The target is a ribbon-helix-helix domain-containing protein from Bacillota.

Target sequence: MKKVVKVKAPKEVAEAYKMIKKKIDYPVLLQDKWAFEDFLQLKEKIDIMLTIESFSAPGYIKRDDSITVYVEEALLDQLKERAEELGVKRNTIMIQAIKNYCTYHGKEIGIKFDWSF

Starting minibinder sequence: NYQELLEKLKNVDPNDFDETFKLFKEIVKELVKKVKKGDKEARKVLKKLADEVADFLFLIMRNNRKKREKKSQ

The two are predicted to dock like this:
Amino acid sequence: MKKVVKVKAPKEVAEAYKMIKKKIDYPVLLQDKWAFEDFLQLKEKIDIMLTIESFSAPGYIKRDDSITVYVEEALLDQLKERAEELGVKRNTIMIQAIKNYCTYHGKEIGIKFDWSF
Amino acid sequence: NYQELLEKLKNVDPNDFDETFKLFKEIVKELVKKVKKGDKEARKVLKKLADEVADFLFLIMRNNRKKREKKSQ
């Protein structure tokens, strides 16, 4: 069963995701699923990215916006399990998954996101 | 030191996922040591490295996901 989930996120991530979903030629209703599945498939290799973000962020990263996602409950359960394995909140990995999705697909269409964090 | 590792990274075959991942792990480990000591240049290098790691991670994903339910472009 699909769930509507509101993810508190930095404005720059929310805006990038809106832009990417509008610009790439994927079904809009499947992109949330694919962003999170891509993240989960990285397993221990994602630890490198999470480490980089933990130590490269300058300070305050406000989650001053929100992202609404539509995903199956089973996928949300997998994200929760992965977050527990990593010792972080589910929202943290959901934001990371969206950033990775935006970075990759942005590069494919000639858009570079300069993340402040 | 991490500058030598960065030179090695330029020459690694990005399709050799094991060696590339090993290099990224070593580079990040050395940069984190310096960032913990307050090295601001190391922090900048670490942030720039994020783009390269993201490209590497999605190269792995694309290589592993030849079948989505929709055709690829």

All structures and binding effects described here are computed estimates that only experiments could confirm.

## Variant 1: D51S/L57G

In the binder's third helix, Asp51 forms a salt bridge with target Lys112, and Leu57 rests against target Leu42, Lys45 and Met49. Under D51S/L57G, the interface is predicted to become weaker.

No reliable pose emerges, so the new contacts are unknown. Losing a charge pair, removing a hydrophobic side chain and placing flexible glycine in a helix could all contribute. The starting design remains the parent sequence.

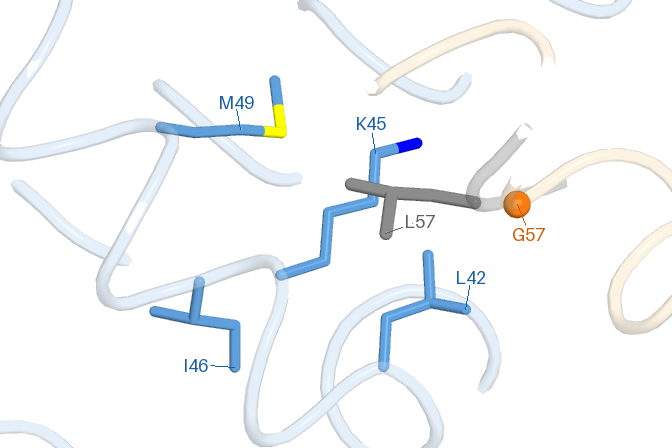
L57G near target Leu42, Lys45, Ile46 and Met49, with the old side chain in gray, the new one in orange and target residues in blue. Throughout, dashed lines are the polar contacts of just the one model drawn; the text follows the consensus of the predictions, so the two can differ.

## Variant 2: L46G

Leu46, earlier in the same binder helix, lies against target Ile52, Phe55 and Ser56. With L46G, the binder is expected to bind about as tightly.

Glycine only grazes target Ile52 and Phe55, and binder Lys36 and Arg43 lose contacts nearby. However, binder Leu31 now reaches target Phe55, and binder Leu49 reaches target Ile52. These neighbors may compensate by covering the same hydrophobic surface. The parent sequence is unchanged.

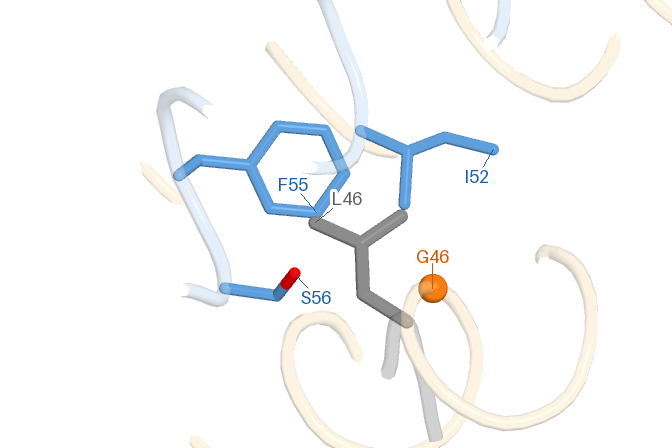
L46G beside target Ile52, Phe55 and Ser56.

## Variant 3: F21Q/V35M

In the binder's second helix, Phe21 touches target Glu44, Lys45 and Ile48, while Val35 touches target Phe55. In this model, F21Q/V35M appears to leave the binder no better or worse at binding.

The pose shifts, leaving Gln21 just within reach of target Asp47 and Leu86, and Met35 without a consistent partner. Binder Val53 gains target Leu42, and binder Leu57 gains target Phe39 and Asn100, possibly offsetting the second helix's losses. Neither substitution is retained.

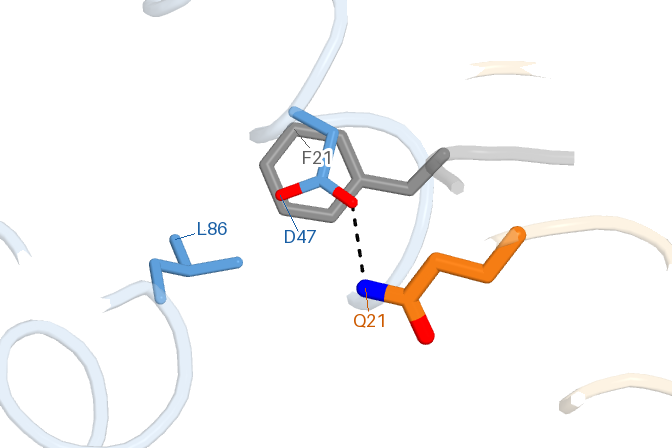
F21Q near target Asp47 and Leu86, with the old binder superimposed on the new pose.

## Variant 4: D55Q

Asp55, in the binder's third helix, forms a salt bridge with target Lys107. Under D55Q, the predicted interface becomes neither stronger nor weaker.

The neutral glutamine makes only marginal contact with that lysine. The charge pair seems to contribute little here, as is common when water competes for both partners. The parent sequence keeps Asp55.

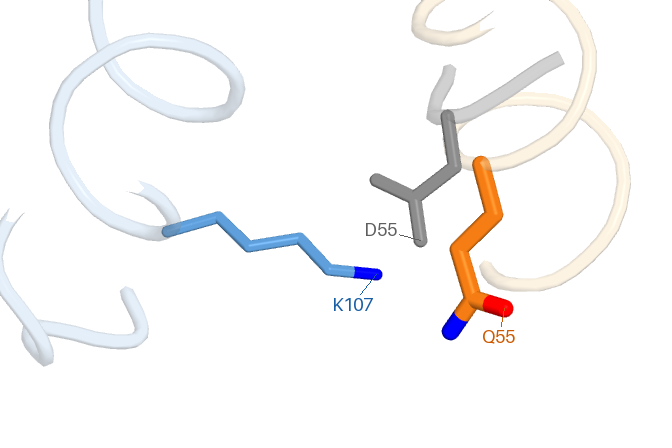
D55Q beside target Lys107.

## Variant 5: A50V/M61W

Along the third helix, binder Ala50 lightly touches target Met49 and Ile52, and binder Met61 lies against target Asp38 and Leu42. With A50V/M61W, the binder is expected to bind less tightly.

The model cannot place this variant with confidence. Both substitutions add bulk, and a rigid indole may fit poorly where flexible methionine sat, but their effects cannot be separated. Both are discarded.

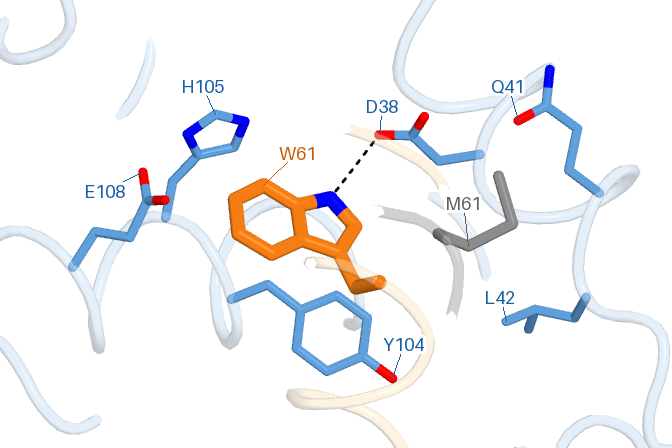
M61W among target Asp38, Gln41, Leu42, Tyr104, His105 and Glu108.

## Variant 6: R68N

Near the binder's C-terminus, Arg68 rests against target Trp34 and forms a salt bridge with target Asp38. In this model, R68N appears to leave binding about the same.

The shorter, uncharged asparagine has no lasting contact with the target. Elsewhere, binder Val28 takes over from Lys25 and Val53 at target Ile48. The arginine's interactions seem dispensable in this background, though the substitution offers no advantage and is not kept.

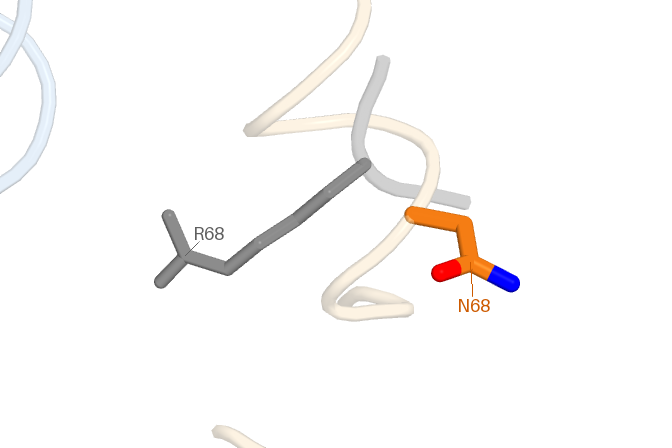
R68N with the old binder superimposed on the new pose and no target residue close enough to be drawn.

## Variant 7: L46I

This substitution exchanges binder Leu46, which contacts target Ile52, Phe55 and Ser56, for its isomer. Under L46I, the interface is predicted to become stronger.

Isoleucine touches the same residues only lightly, and binder Arg43 loses its contacts with target Ser56 and Ala57. Farther along, binder Asp51 gains a hydrogen bond to target Ser116, and binder Ala54 meets target Phe117. The benefit may be indirect, with the branched side chain letting the helix settle against the target's C-terminal loop. This variant becomes the parent sequence.

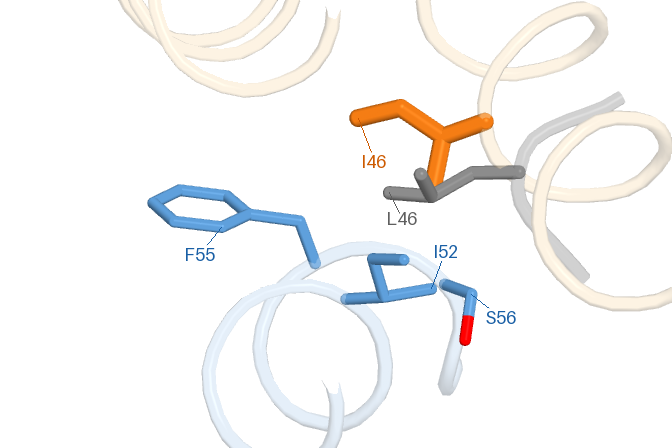
L46I beside target Ile52, Phe55 and Ser56.

## Variant 8: A54W

Binder Ala54 now sits against target Ser116 and Phe117. With A54W, the binder is expected to bind less tightly.

Tryptophan instead contacts target Met49, Asn100 and Thr103. The hydrogen bond from binder Asp51 to target Ser116 disappears, as does the salt bridge from binder Arg65 to target Glu108. The large ring probably disturbs the fit around the C-terminal loop by more than its new contacts repay. The parent sequence stands.

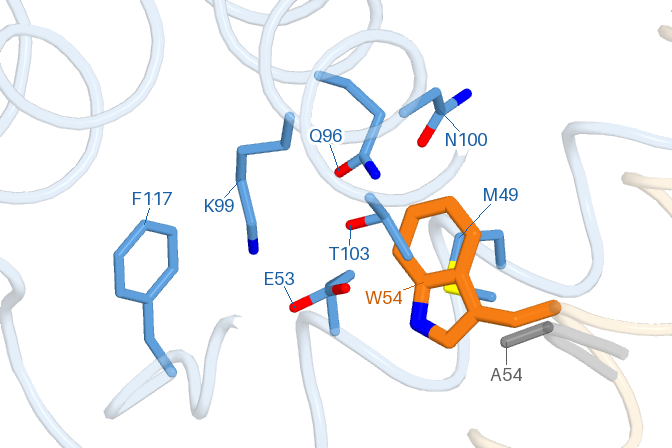
A54W among target Met49, Asn100, Thr103 and Phe117.

## Variant 9: R68N

In the parent sequence carrying Ile46, binder Arg68 still contacts target Trp34 and pairs with target Asp38. In this model, R68N appears to leave the binder much worse at binding.

Asn68 merely brushes target Gln41, and the distant contacts of binder Asp51 and Ala54 with target Ser116 and Phe117 are lost. Since the same substitution is neutral in the starting design, the arginine's value seems to depend on background, perhaps because it steadies this particular placement of the helix. Arg68 stays.

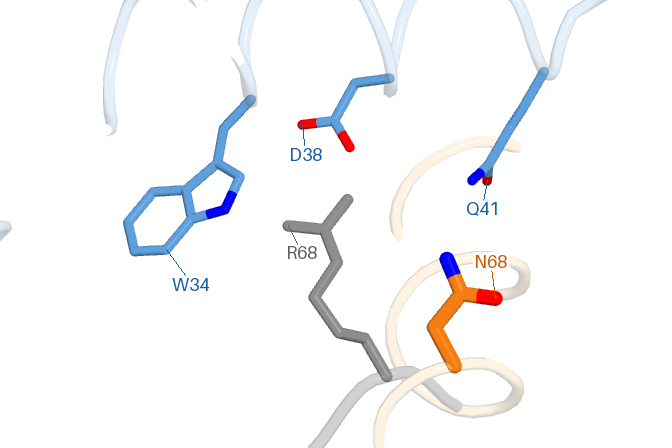
R68N near target Trp34, Asp38 and Gln41.

## Variant 10: V32A/F58D

Val32, in the binder's second helix, touches target Phe55. Phe58, in the third, lies against target Tyr104, Lys107 and Glu108. Under V32A/F58D, the predicted interface becomes much weaker.

Ala32 still reaches target Phe55, whereas Asp58 retains only target Tyr104. Binder Asn64 gains a hydrogen bond to target Gln41. Replacing an aromatic ring with a negative charge near target Glu108 is a plausible cause of the decline, although the smaller residue at 32 may share responsibility. Neither is retained.

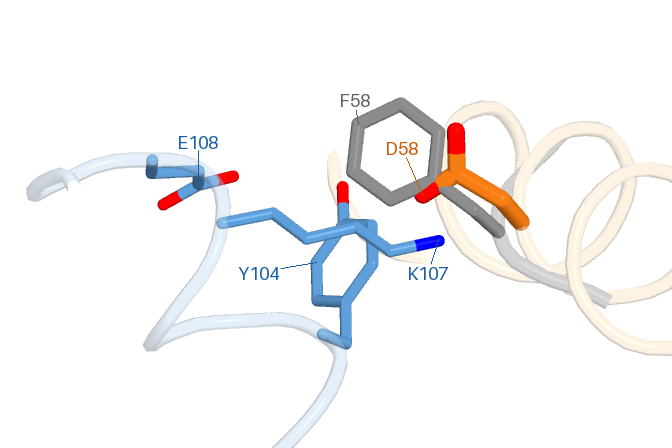
F58D beside target Tyr104, Lys107 and Glu108.

## Variant 11: A50Q

Binder Ala50 lies just within reach of target Ile52, Ser116 and Phe117. With A50Q, the binder is expected to bind less tightly.

Glutamine contacts target Ile52 and hydrogen-bonds to the backbone of target Phe117. However, binder Asp51 and Ala54 lose their hold on the C-terminal loop, and binder Val35 leaves target Phe55. The longer side chain may secure its own bond at its neighbors' expense. The parent sequence keeps alanine.

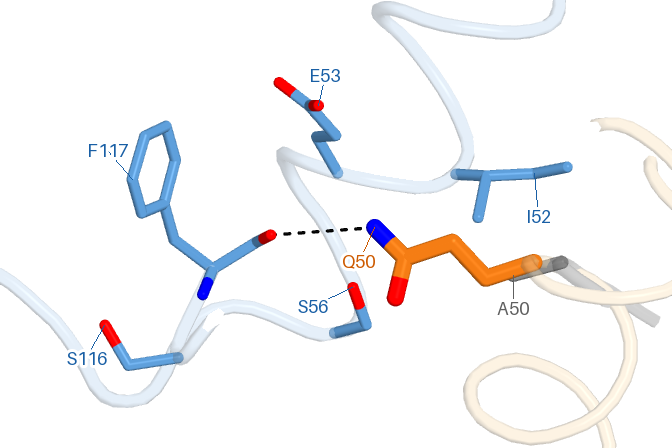
A50Q among target Ile52, Glu53, Ser56, Ser116 and Phe117.

## Variant 12: F21Y/K47G

Binder Phe21 contacts target Glu44, Lys45 and Ile48, while binder Lys47, in the third helix, touches target Ser56. In this model, F21Y/K47G appears to leave the binder worse at binding.

Tyrosine preserves the ring's contacts and adds a hydrogen bond to target Asp47, but glycine scarcely reaches target Ser56. The links from binder Asp51 and Ala54 to the target's C-terminal loop again disappear. Glycine may loosen the helix, or the hydroxyl may shift the fit. Both substitutions are dropped.

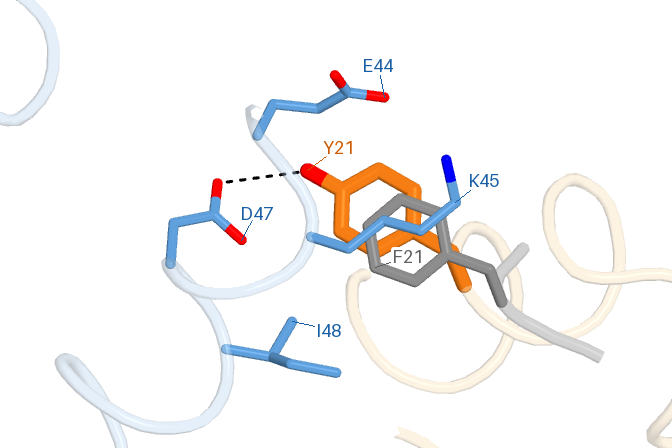
F21Y beside target Glu44, Lys45, Asp47 and Ile48.

## Variant 13: I60L

Ile60, in the binder's third helix, rests against target Lys45. Under I60L, the interface is predicted to become weaker.

Leucine keeps that contact, so the local interaction does not explain the result. Elsewhere, binder Arg65 gains a salt bridge with target Asp38, but binder Asp51, Ala54 and Phe58 lose target Ser116, Phe117 and Lys107, respectively. A change in branching may be enough to alter how the helix sits. Ile60 is retained.

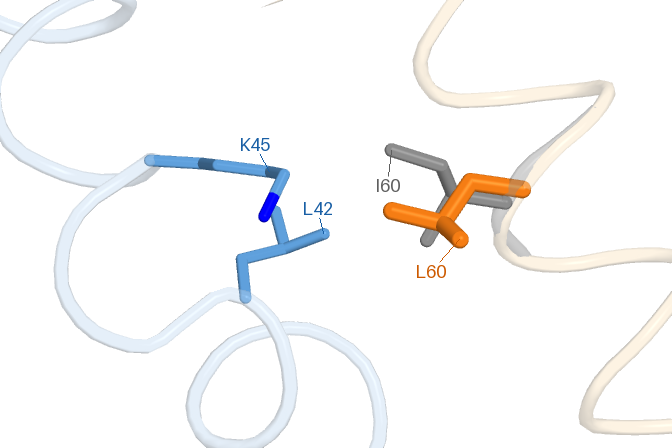
I60L near target Leu42 and Lys45.

## Variant 14: V53F/A54N

Midway along the third helix, binder Val53 touches target Ile52, and binder Ala54 touches target Ser116 and Phe117. With V53F/A54N, the binder is expected to bind much more tightly.

Phe53 spans target Lys45, Ile48, Met49, Ile52 and Phe117. Asn54 stays against target Phe117, now joined by binder Ala50 and Leu57. Binder Lys25 gains a salt bridge with target Glu44, while the hydrogen bond from binder Asp51 to target Ser116 is lost.

The new ring probably fills a hydrophobic space that valine leaves open, although neither substitution is tested alone. Both enter the parent sequence.

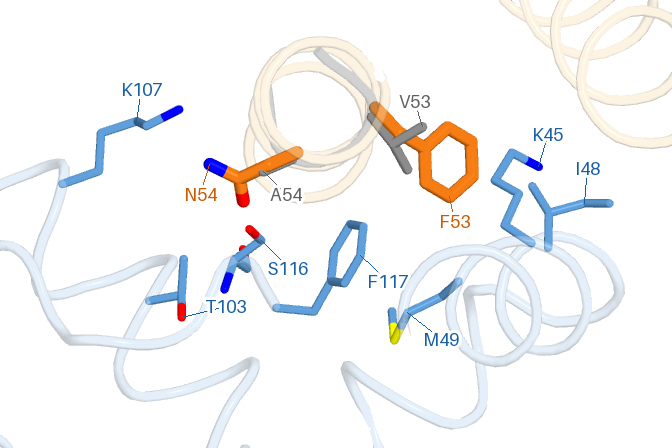
V53F/A54N among target Lys45, Ile48, Met49, Thr103 and Phe117.

## Variant 15: F21Y/F56I

Binder Phe21 lies against target Glu44, Lys45 and Ile48, and binder Phe56, in the third helix, also touches that lysine. In this model, F21Y/F56I appears to leave the binder much worse at binding.

Tyr21 keeps its neighbors and hydrogen-bonds to the backbone of target Glu44, but Ile56 has no persistent partner. Binder Phe53 loses target Lys45, binder Ala50 loses target Phe117, and the salt bridge from binder Lys25 breaks. Together, the substitutions may disrupt the aromatic cluster around the target lysine's hydrocarbon stem. Neither is kept.

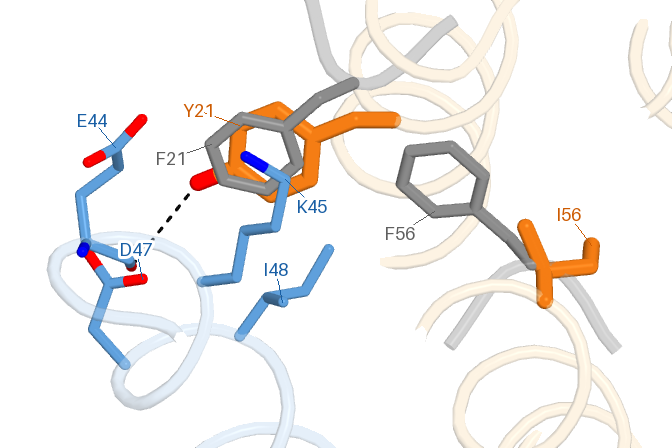
F21Y beside target Glu44, Lys45, Asp47 and Ile48.

## Variant 16: I46V

In the current parent sequence, binder Ile46 contacts target Phe55. Under I46V, the predicted interface becomes weaker.

Valine touches target Ile52 and Ser56 as well as Phe55, while binder Lys47 loses target Ser56. These contacts do not readily explain the decline. Given that glycine matches leucine in the starting design, shape and context probably matter more here than size alone. Ile46 stays.

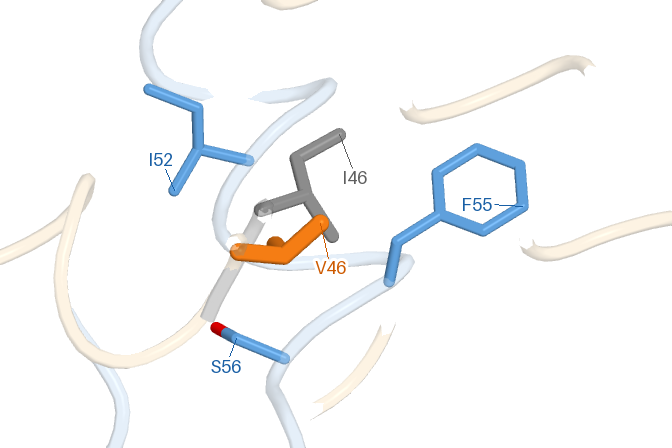
I46V beside target Ile52, Phe55 and Ser56.

## The resulting design

The best design overall is variant 14, which carries L46I/V53F/A54N. Its interface is modelled with confidence, and it is predicted to bind much more tightly than the starting design.

Final sequence: NYQELLEKLKNVDPNDFDETFKLFKEIVKELVKKVKKGDKEARKVIKKLADEFNDFLFLIMRNNRKKREKKSQ

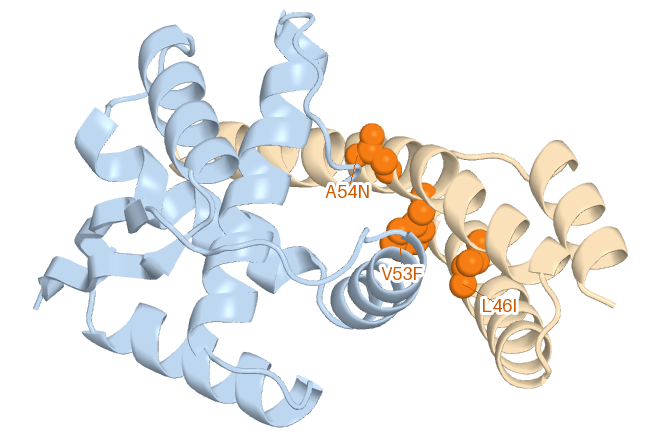
The final complex, with the target in pale blue, the binder in pale orange and the side chains that differ from the start as orange spheres.

## What the predictions favor

The predictions favor hydrophobic coverage of the target helix running from Leu42 to Phe55, together with contact to target Phe117. At the center, binder Phe53, introduced with Asn54, reaches both surfaces, supported by Leu57 and a small Ala50. Binder Phe21, Phe56 and Ile60 surround target Lys45. Binder Val28 covers target Thr51 and Ile52, while binder Val32, Val35 and Ile46 cover target Phe55. Isoleucine is preferred over leucine at both 46 and 60, and over valine at 46.

Farther along, the favored design places binder Phe58 and Met61 against target Tyr104, and binder Arg65 and Arg68 opposite target Glu108 and Asp38. Charge pairs vary in value: binder Asp55 is replaceable in the starting design, whereas Arg68 matters once Ile46 is present.

The predictions discourage glutamine at binder position 50 and tryptophan at 54. Glycine at 47 or 57, aspartate at 58, isoleucine at 56, tryptophan at 61 and tyrosine at 21 also warrant caution, although each appears only in paired substitutions. An added hydrogen bond does not ensure a predicted gain, especially when the surrounding hydrophobic contacts are lost.